Engineer: The site on this Type 1 fimbrial protein from Salmonella enterica mixes aromatic rings, charged side chains and loop backbone. How can a nanobody cover the oily parts while giving the polar groups partners?

The target sequence is: MMKKFVAGKGAAGLILAGLMVSSGAMAAAGDVVTGGSGTVKINVPLVTSTCTVTVPTEVNFGPINKNDLKPGDYLYKDFDITFSHCAGKTVQMATIDSAGGGRTNPDVLGNFNFPSDVSDSIKYFIQVNNPGGEITGGEVFFAGKTFNMSGQKPLIITPGDDDYKLSSTVTIRVTSREGLENVDSLSGSFTYNITYM

The starting nanobody is: QVQLVESGGGSVQAGGSLRLSCAASGVTDSIYEMGWFRQAPGKQREFVAAINIKLGRKYYADSVKGRFTITRDNAKNTMYLQMDSLKPEDTAVYYCNAALDLGGFDFRSYWGQGTQVTVSS

This is the structural model for those sequences.
Amino acid sequence: MMKKFVAGKGAAGLILAGLMVSSGAMAAAGDVVTGGSGTVKINVPLVTSTCTVTVPTEVNFGPINKNDLKPGDYLYKDFDITFSHCAGKTVQMATIDSAGGGRTNPDVLGNFNFPSDVSDSIKYFIQVNNPGGEITGGEVFFAGKTFNMSGQKPLIITPGDDDYKLSSTVTIRVTSREGLENVDSLSGSFTYNITYM
Amino acid sequence: QVQLVESGGGSVQAGGSLRLSCAASGVTDSIYEMGWFRQAPGKQREFVAAINIKLGRKYYADSVKGRFTITRDNAKNTMYLQMDSLKPEDTAVYYCNAALDLGGFDFRSYWGQGTQVTVSS
């Protein structure tokens, strides 16, 4: 702050004024010392930090050799949803699988764009990795908090700190390779809506 | 189906240690994940720790990180929870859970009967 404001003046700019004052010849008590008066400017910029959520736009598994897939396989990838300046604020996150398809109870399964999957054999689900007391709602499925993929039972999140990561894992479950012969990629998606409570 | 038998609960002074065991029997090859939950009087059941057998990963609630350790003995189909530096707020009934993937996205969950842990000041 002090470096931004230097109430400086060129010494040359006051020399003429000093010559006119010097007719007195001597400094007296009460005289202003040369450079002994002036103004110091104090600047204090104030900012507002707002609660902000950053959600990845994609999760990429990278290339997978189809010949290495086996019935019974699980593939997974971590991703984080990041909350900044949200300490003590409670939000809900509703999630909806966009690809559609068959579902079982509970509504935790996401689908891929895989029309030749007549056996309904490859799906994904998403879990919170280390759910603490800051997270309620969602599905209590497996040993943790799982995303409901129907738009119901949103996750309820109250970050304790201004830097909070909702550490999550997408898991792909493979029960059959049937129908993959002419498939070059699997894609799926979900939509999310994060709102204040 | 899977049966879960818990043991190792009891009473201990604050700062002490306990080791819980959960022995699984039945269709144990289908177990995807095993975990510990706890419920104190008047509170909802809460997650404590889990071991994902198929992914080979462990998870802990923040309240127990660094104090509790989950392990599994594959030969005995037994999960353990080592609880160190116990606090009075750890007092609860502890439940073992096993989540099974039976194929075809037929997911099932089984619970033990619970074991009491009491931590005195």

Analyst: That depends on each side chain's neighbors. All structures and binding effects here are computed, not measured. Numbering is sequential along each chain, not by an antibody scheme.

Engineer: What about p.Glu33Leu in the binder's CDR1? Glu33 hydrogen-bonds to target Gln127 and the backbone of Ala143, and rests against that alanine.

Analyst: It is predicted to diminish binding sharply, and no reliable pose emerges. Leucine's side chain cannot hydrogen-bond, which probably leaves polar target groups unpartnered.

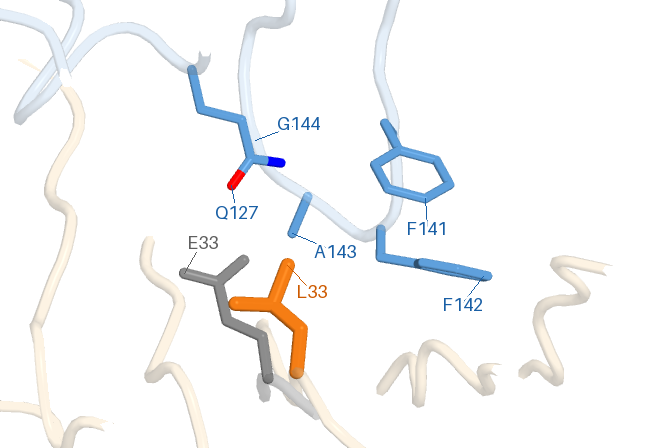
p.Glu33Leu near target Gln127 and Ala143, with the old side chain gray, the new one orange and target residues blue. Only one of the repeated predictions is pictured each time, with dashes for its possible hydrogen bonds; the description keeps to bonds found in a majority of the models.

Engineer: And p.Ile53Leu/p.Phe107Trp? Ile53 in CDR2 has no lasting target contact, while Phe107 in CDR3 lies against target Leu109, Phe141 and Phe142.

Analyst: This design is superior by the score and becomes the best so far. Trp107 keeps those neighbors, adds target Phe125 and Arg173, and both touches and hydrogen-bonds to Tyr74. Binder Tyr32 loses Phe125, and Glu33 retains only its backbone bond. Leu53 makes no steady contact, so the larger ring with its NH donor is the likelier cause, though it is not tested alone.

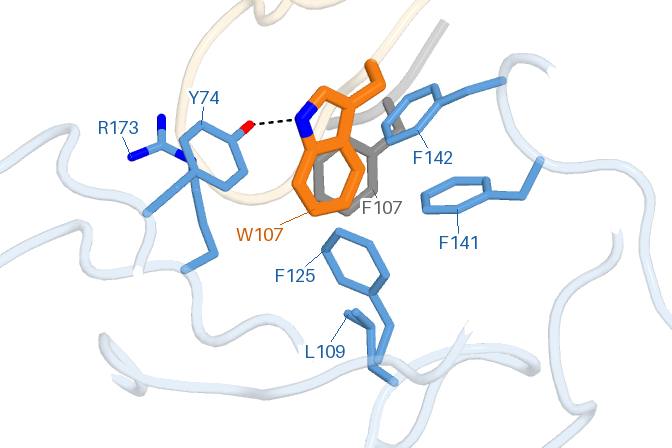
p.Phe107Trp among target Tyr74, Leu109, Phe125, Phe141, Phe142 and Arg173.

Engineer: Building on that, what does p.Phe105Glu do? This CDR3 ring nestles among target Leu109, Ser121, Ile122, Lys123, Arg173 and Thr175.

Analyst: It is expected to hurt badly. Glu105 forms a salt bridge with Lys123 but otherwise touches only target Thr104, and binder Trp107 loses Tyr74. An ion pair apparently cannot replace a ring's broad contact.

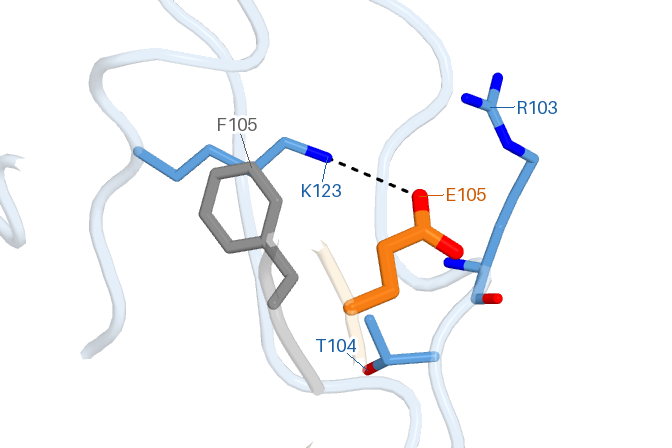
p.Phe105Glu near target Arg103, Thr104 and Lys123, with the old binder laid onto the new pose.

Engineer: How about p.Gly35Ala/p.Ser109Gln, in CDR1 and CDR3? Neither original residue consistently touches the target.

Analyst: The pair is predicted to be helpful, and both carry forward. Ala35 only grazes target Ala143, and Gln109 brushes Phe142. Such faint contacts do not explain the gain.

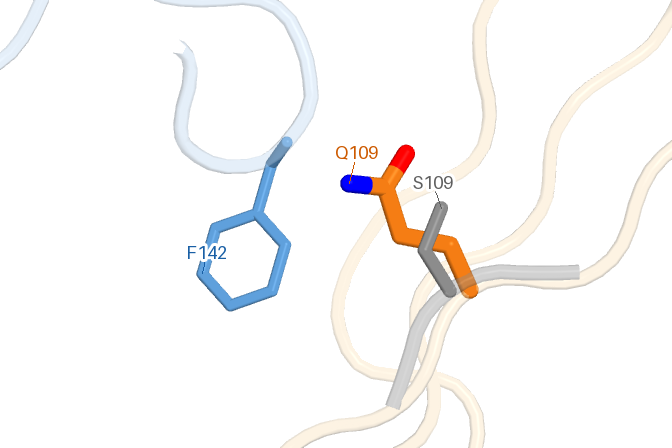
p.Ser109Gln beside target Phe142.

Engineer: Consider p.Arg57Asn/p.Phe105Tyr. Arg57 in CDR2 leans on target Tyr76, salt-bridges to Asp78 and hydrogen-bonds to Thr169. Phe105 occupies its niche by Leu109 and Lys123.

Analyst: Together they are predicted to destabilize the complex greatly, leaving its arrangement uncertain. Asparagine lacks arginine's reach and charge, and tyrosine's hydroxyl may fit poorly. Either could be responsible.

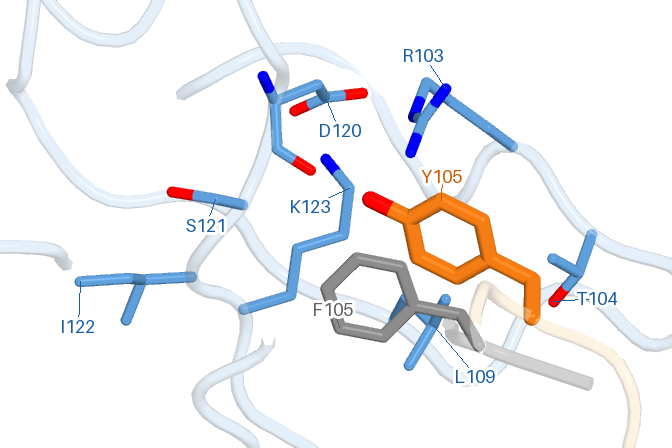
p.Phe105Tyr near target Leu109, Ile122 and Lys123, with the variant laid onto the earlier pose.

Engineer: What of p.Glu33Lys/p.Asp101Leu? Glu33 bonds to the target's Ala143 backbone, while Asp101 in CDR3 hydrogen-bonds to Tyr74 and pairs with Arg173.

Analyst: By the score this is far inferior, with no dependable pose. Reversing one charge and removing the other plausibly disrupts both polar attachments.

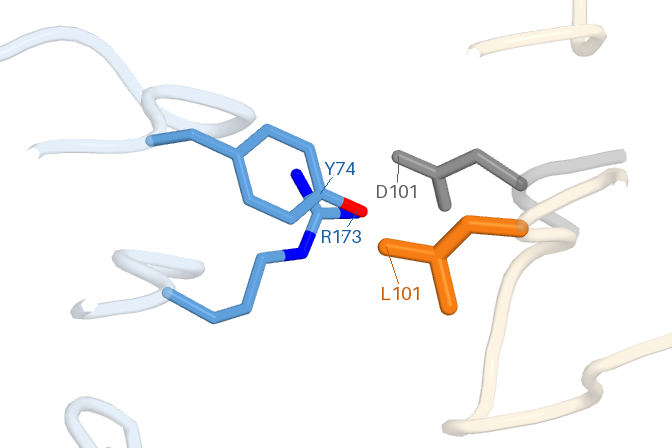
p.Asp101Leu near target Tyr74 and Arg173, with the variant laid onto the earlier pose.

Engineer: And p.Glu33Phe/p.Asp101Phe, replacing those same partners of target Ala143, Tyr74 and Arg173 with rings?

Analyst: That is predicted to be very harmful, and the binder's placement is unresolved. Despite the aromatic neighbors, phenylalanine probably cannot make up for the carboxylates' bonds.

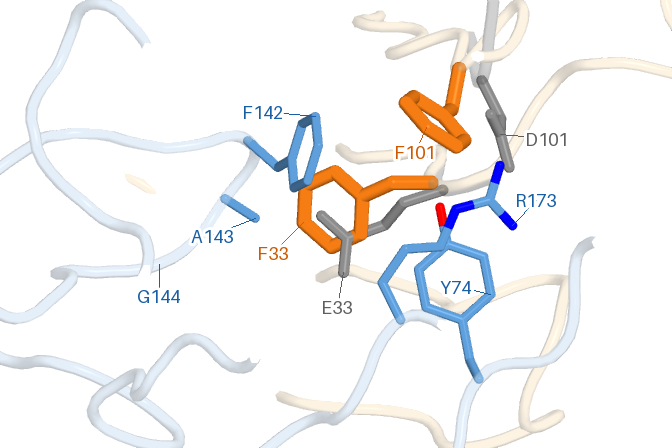
p.Glu33Phe/p.Asp101Phe near target Tyr74, Ala143 and Arg173, with the variant laid onto the earlier pose.

Engineer: Take p.Tyr32Trp/p.Trp107Leu. Tyr32 in CDR1 touches target Tyr74 and Phe142, while Trp107 spans the aromatic cluster and bonds to Tyr74.

Analyst: The combination is predicted to diminish binding substantially. Trp32 adds target Phe125 and Thr171, but Leu107 keeps only Phe141 and Phe142. Backbone hydrogen bonds from binder Tyr60 to Asn130 and binder Gly104 to Arg173 also vanish. Extra bulk at 32 seemingly cannot offset the space vacated at 107.

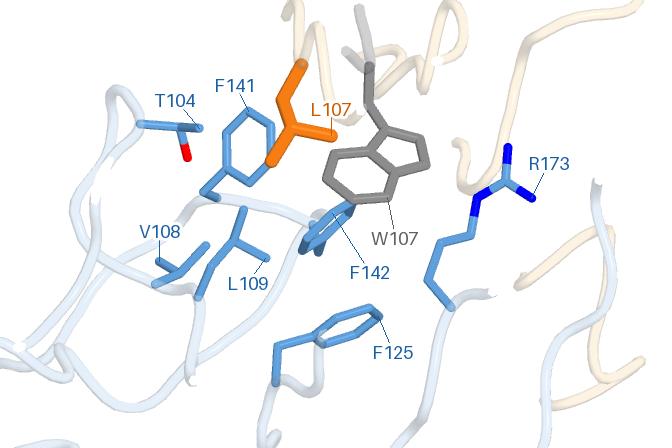
p.Trp107Leu near target Leu109, Phe125, Phe141, Phe142 and Arg173.

Engineer: How does p.Tyr59Phe/p.Phe105Lys fare? Tyr59 in CDR2 lies along target Asn129 and Asn130, and Phe105 contacts Leu109, Lys123, Arg173 and their neighbors.

Analyst: It is expected to hurt considerably. Phe59 keeps both asparagines, but Lys105 reaches only target Thr104, and Trp107 loses Tyr74. Lysine is the likelier problem, bringing a positive charge and no ring to an already basic niche.

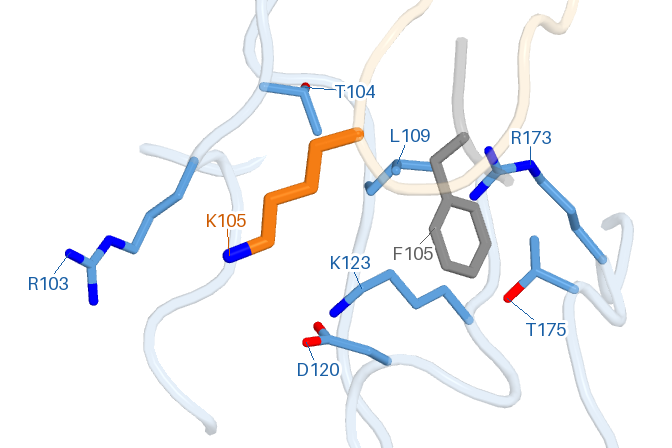
p.Phe105Lys near target Thr104, Leu109, Lys123 and Arg173.

Engineer: What about p.Ala50Gly/p.Phe105Ile? Ala50 in CDR2 just skims target Ala143, and Phe105 extends from Leu109 to Arg173 and Thr175.

Analyst: This design is far inferior by the score. Gly50 still skims Ala143. Ile105 keeps Leu109 but otherwise shifts to target Arg103, Thr104 and Asp120, while binder Tyr60 and Trp107 lose hydrogen bonds. Hydrophobicity without a flat ring may be insufficient, though glycine could also loosen the binder.

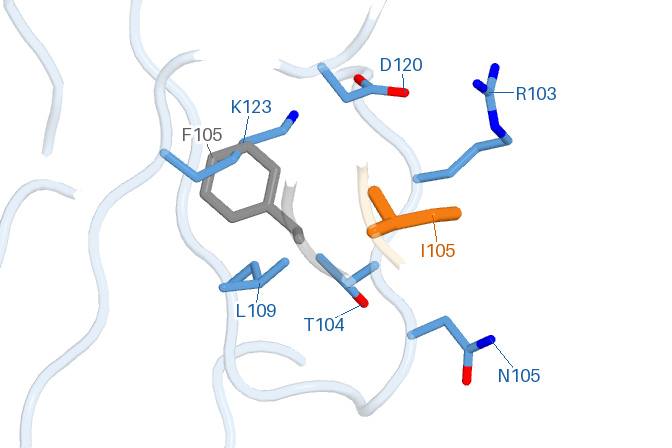
p.Phe105Ile near target Arg103, Thr104, Leu109 and Asp120, with the old binder laid onto the new pose.

Engineer: And p.Tyr59His/p.Phe105His, changing the rings against the target's two asparagines and its Leu109 niche?

Analyst: They are predicted to destabilize the complex severely. His59 retains only Asn129, His105 meets only target Thr104, and Tyr60 and Trp107 again lose their bonds. Smaller, more polar rings probably cover these surfaces poorly.

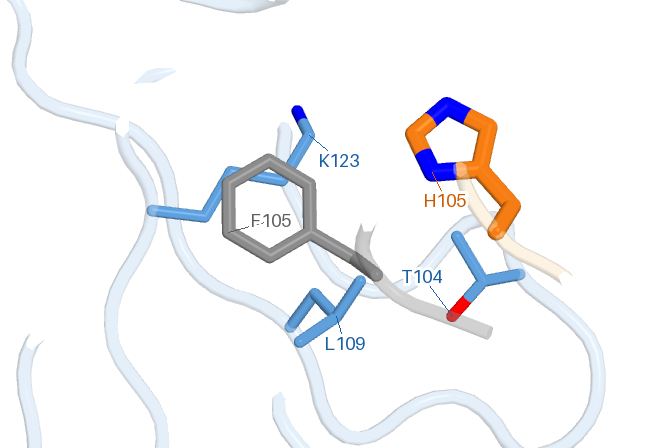
p.Phe105His near target Thr104, Leu109 and Lys123, with the old binder laid onto the new pose.

Engineer: What does p.Ala99Ile do? Ala99 in CDR3 touches target Phe142.

Analyst: It is predicted to boost binding and joins the best design so far. Ile99 meets both Phe141 and Phe142, likely filling spare room beside the rings. Binder framework Phe37 trades Ala143 for Val140 and Gly144, and Tyr59 gains a hydrogen bond to target Gln127.

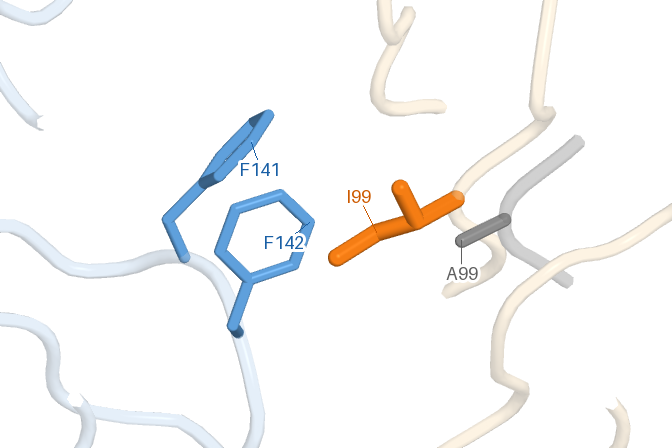
p.Ala99Ile beside target Phe141 and Phe142.

Engineer: From there, what of p.Tyr32Arg/p.Ile99Tyr? Tyr32 contacts target Tyr74 and Phe142, and Ile99 sits against Phe141 and Phe142.

Analyst: The pair is predicted to be strongly harmful, yielding no trustworthy pose. Arg32 may be repelled by target Arg173, or Tyr99 may overfill its space.

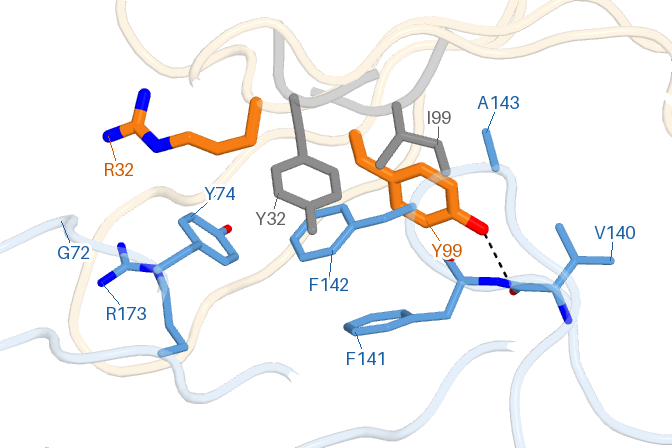
p.Tyr32Arg/p.Ile99Tyr near target Tyr74, Phe141, Phe142 and Arg173.

Engineer: How about p.Tyr32Ile/p.Gln109Arg? Tyr32 has those same aromatic neighbors, and binder Gln109 now bonds to the target's Val140 backbone and touches Phe141.

Analyst: Expect this to hurt a great deal. Ile32 keeps both neighbors, and Arg109 bonds to the Phe141 backbone instead. Framework Phe37 loses Val140 and Gly144, and framework Phe47 loses target Pro131. That suggests a poorer overall fit, which cannot be pinned on one substitution.

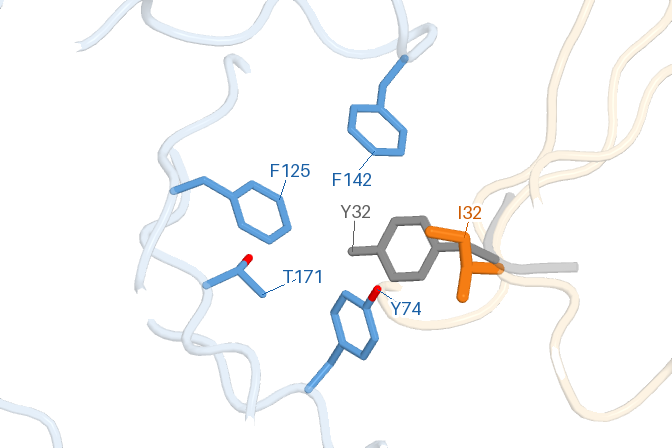
p.Tyr32Ile near target Tyr74, Phe125, Phe142 and Thr171.

Engineer: And p.Tyr32Glu/p.Glu33Arg? That replaces the ring against target Tyr74 and Phe142, and the acid bonded to the Ala143 backbone.

Analyst: It is predicted to diminish binding heavily. Glu32 bonds to Tyr74 and salt-bridges to Arg173, while Arg33 bonds to the Phe141 and Phe142 backbone. However, Phe37 loses Gly144, Phe47 loses Pro131 and Tyr59 loses Asn129. The new polar links apparently do not repay the lost ring and disturbed packing.

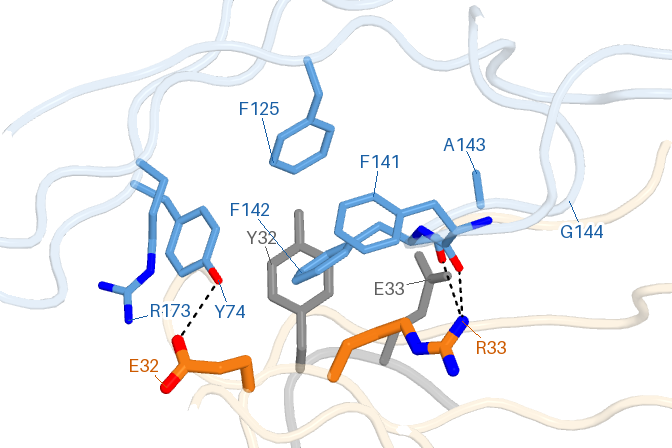
p.Tyr32Glu/p.Glu33Arg near target Tyr74, Phe141, Phe142, Ala143 and Arg173.

Engineer: Which design is best overall?

Analyst: The one carrying p.Gly35Ala/p.Ile53Leu/p.Ala99Ile/p.Phe107Trp/p.Ser109Gln. It is far superior to the start by the score, and its interface is confidently predicted.

Its sequence is: QVQLVESGGGSVQAGGSLRLSCAASGVTDSIYEMAWFRQAPGKQREFVAAINLKLGRKYYADSVKGRFTITRDNAKNTMYLQMDSLKPEDTAVYYCNAILDLGGFDWRQYWGQGTQVTVSS

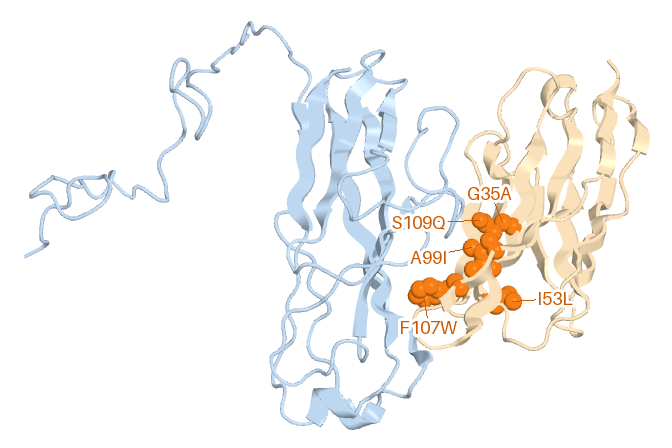
The whole final complex, with the target pale blue, the binder pale orange and side chains that differ from the start as orange spheres.

Engineer: What does this target want from a binder?

Analyst: The predictions favor well-fitted nonpolar surface in CDR3: Phe105 in the niche by target Leu109 and Lys123, Trp107 across the aromatic cluster and bonded to Tyr74, and Ile99 against Phe141 and Phe142. Binder Tyr32, Tyr59 and framework Phe37 and Phe47 extend that surface.

They also favor keeping the polar partners: binder Glu33 for the Ala143 backbone, Asp101 for Tyr74 and Arg173, Arg57 for Asp78, and Gln109 for the Val140 backbone. Evidence for the last three, and for both tyrosines, comes only from paired substitutions. Avoid stripping the acids, shrinking Trp107, or trading a well-seated ring for a charge, even one that makes a salt bridge.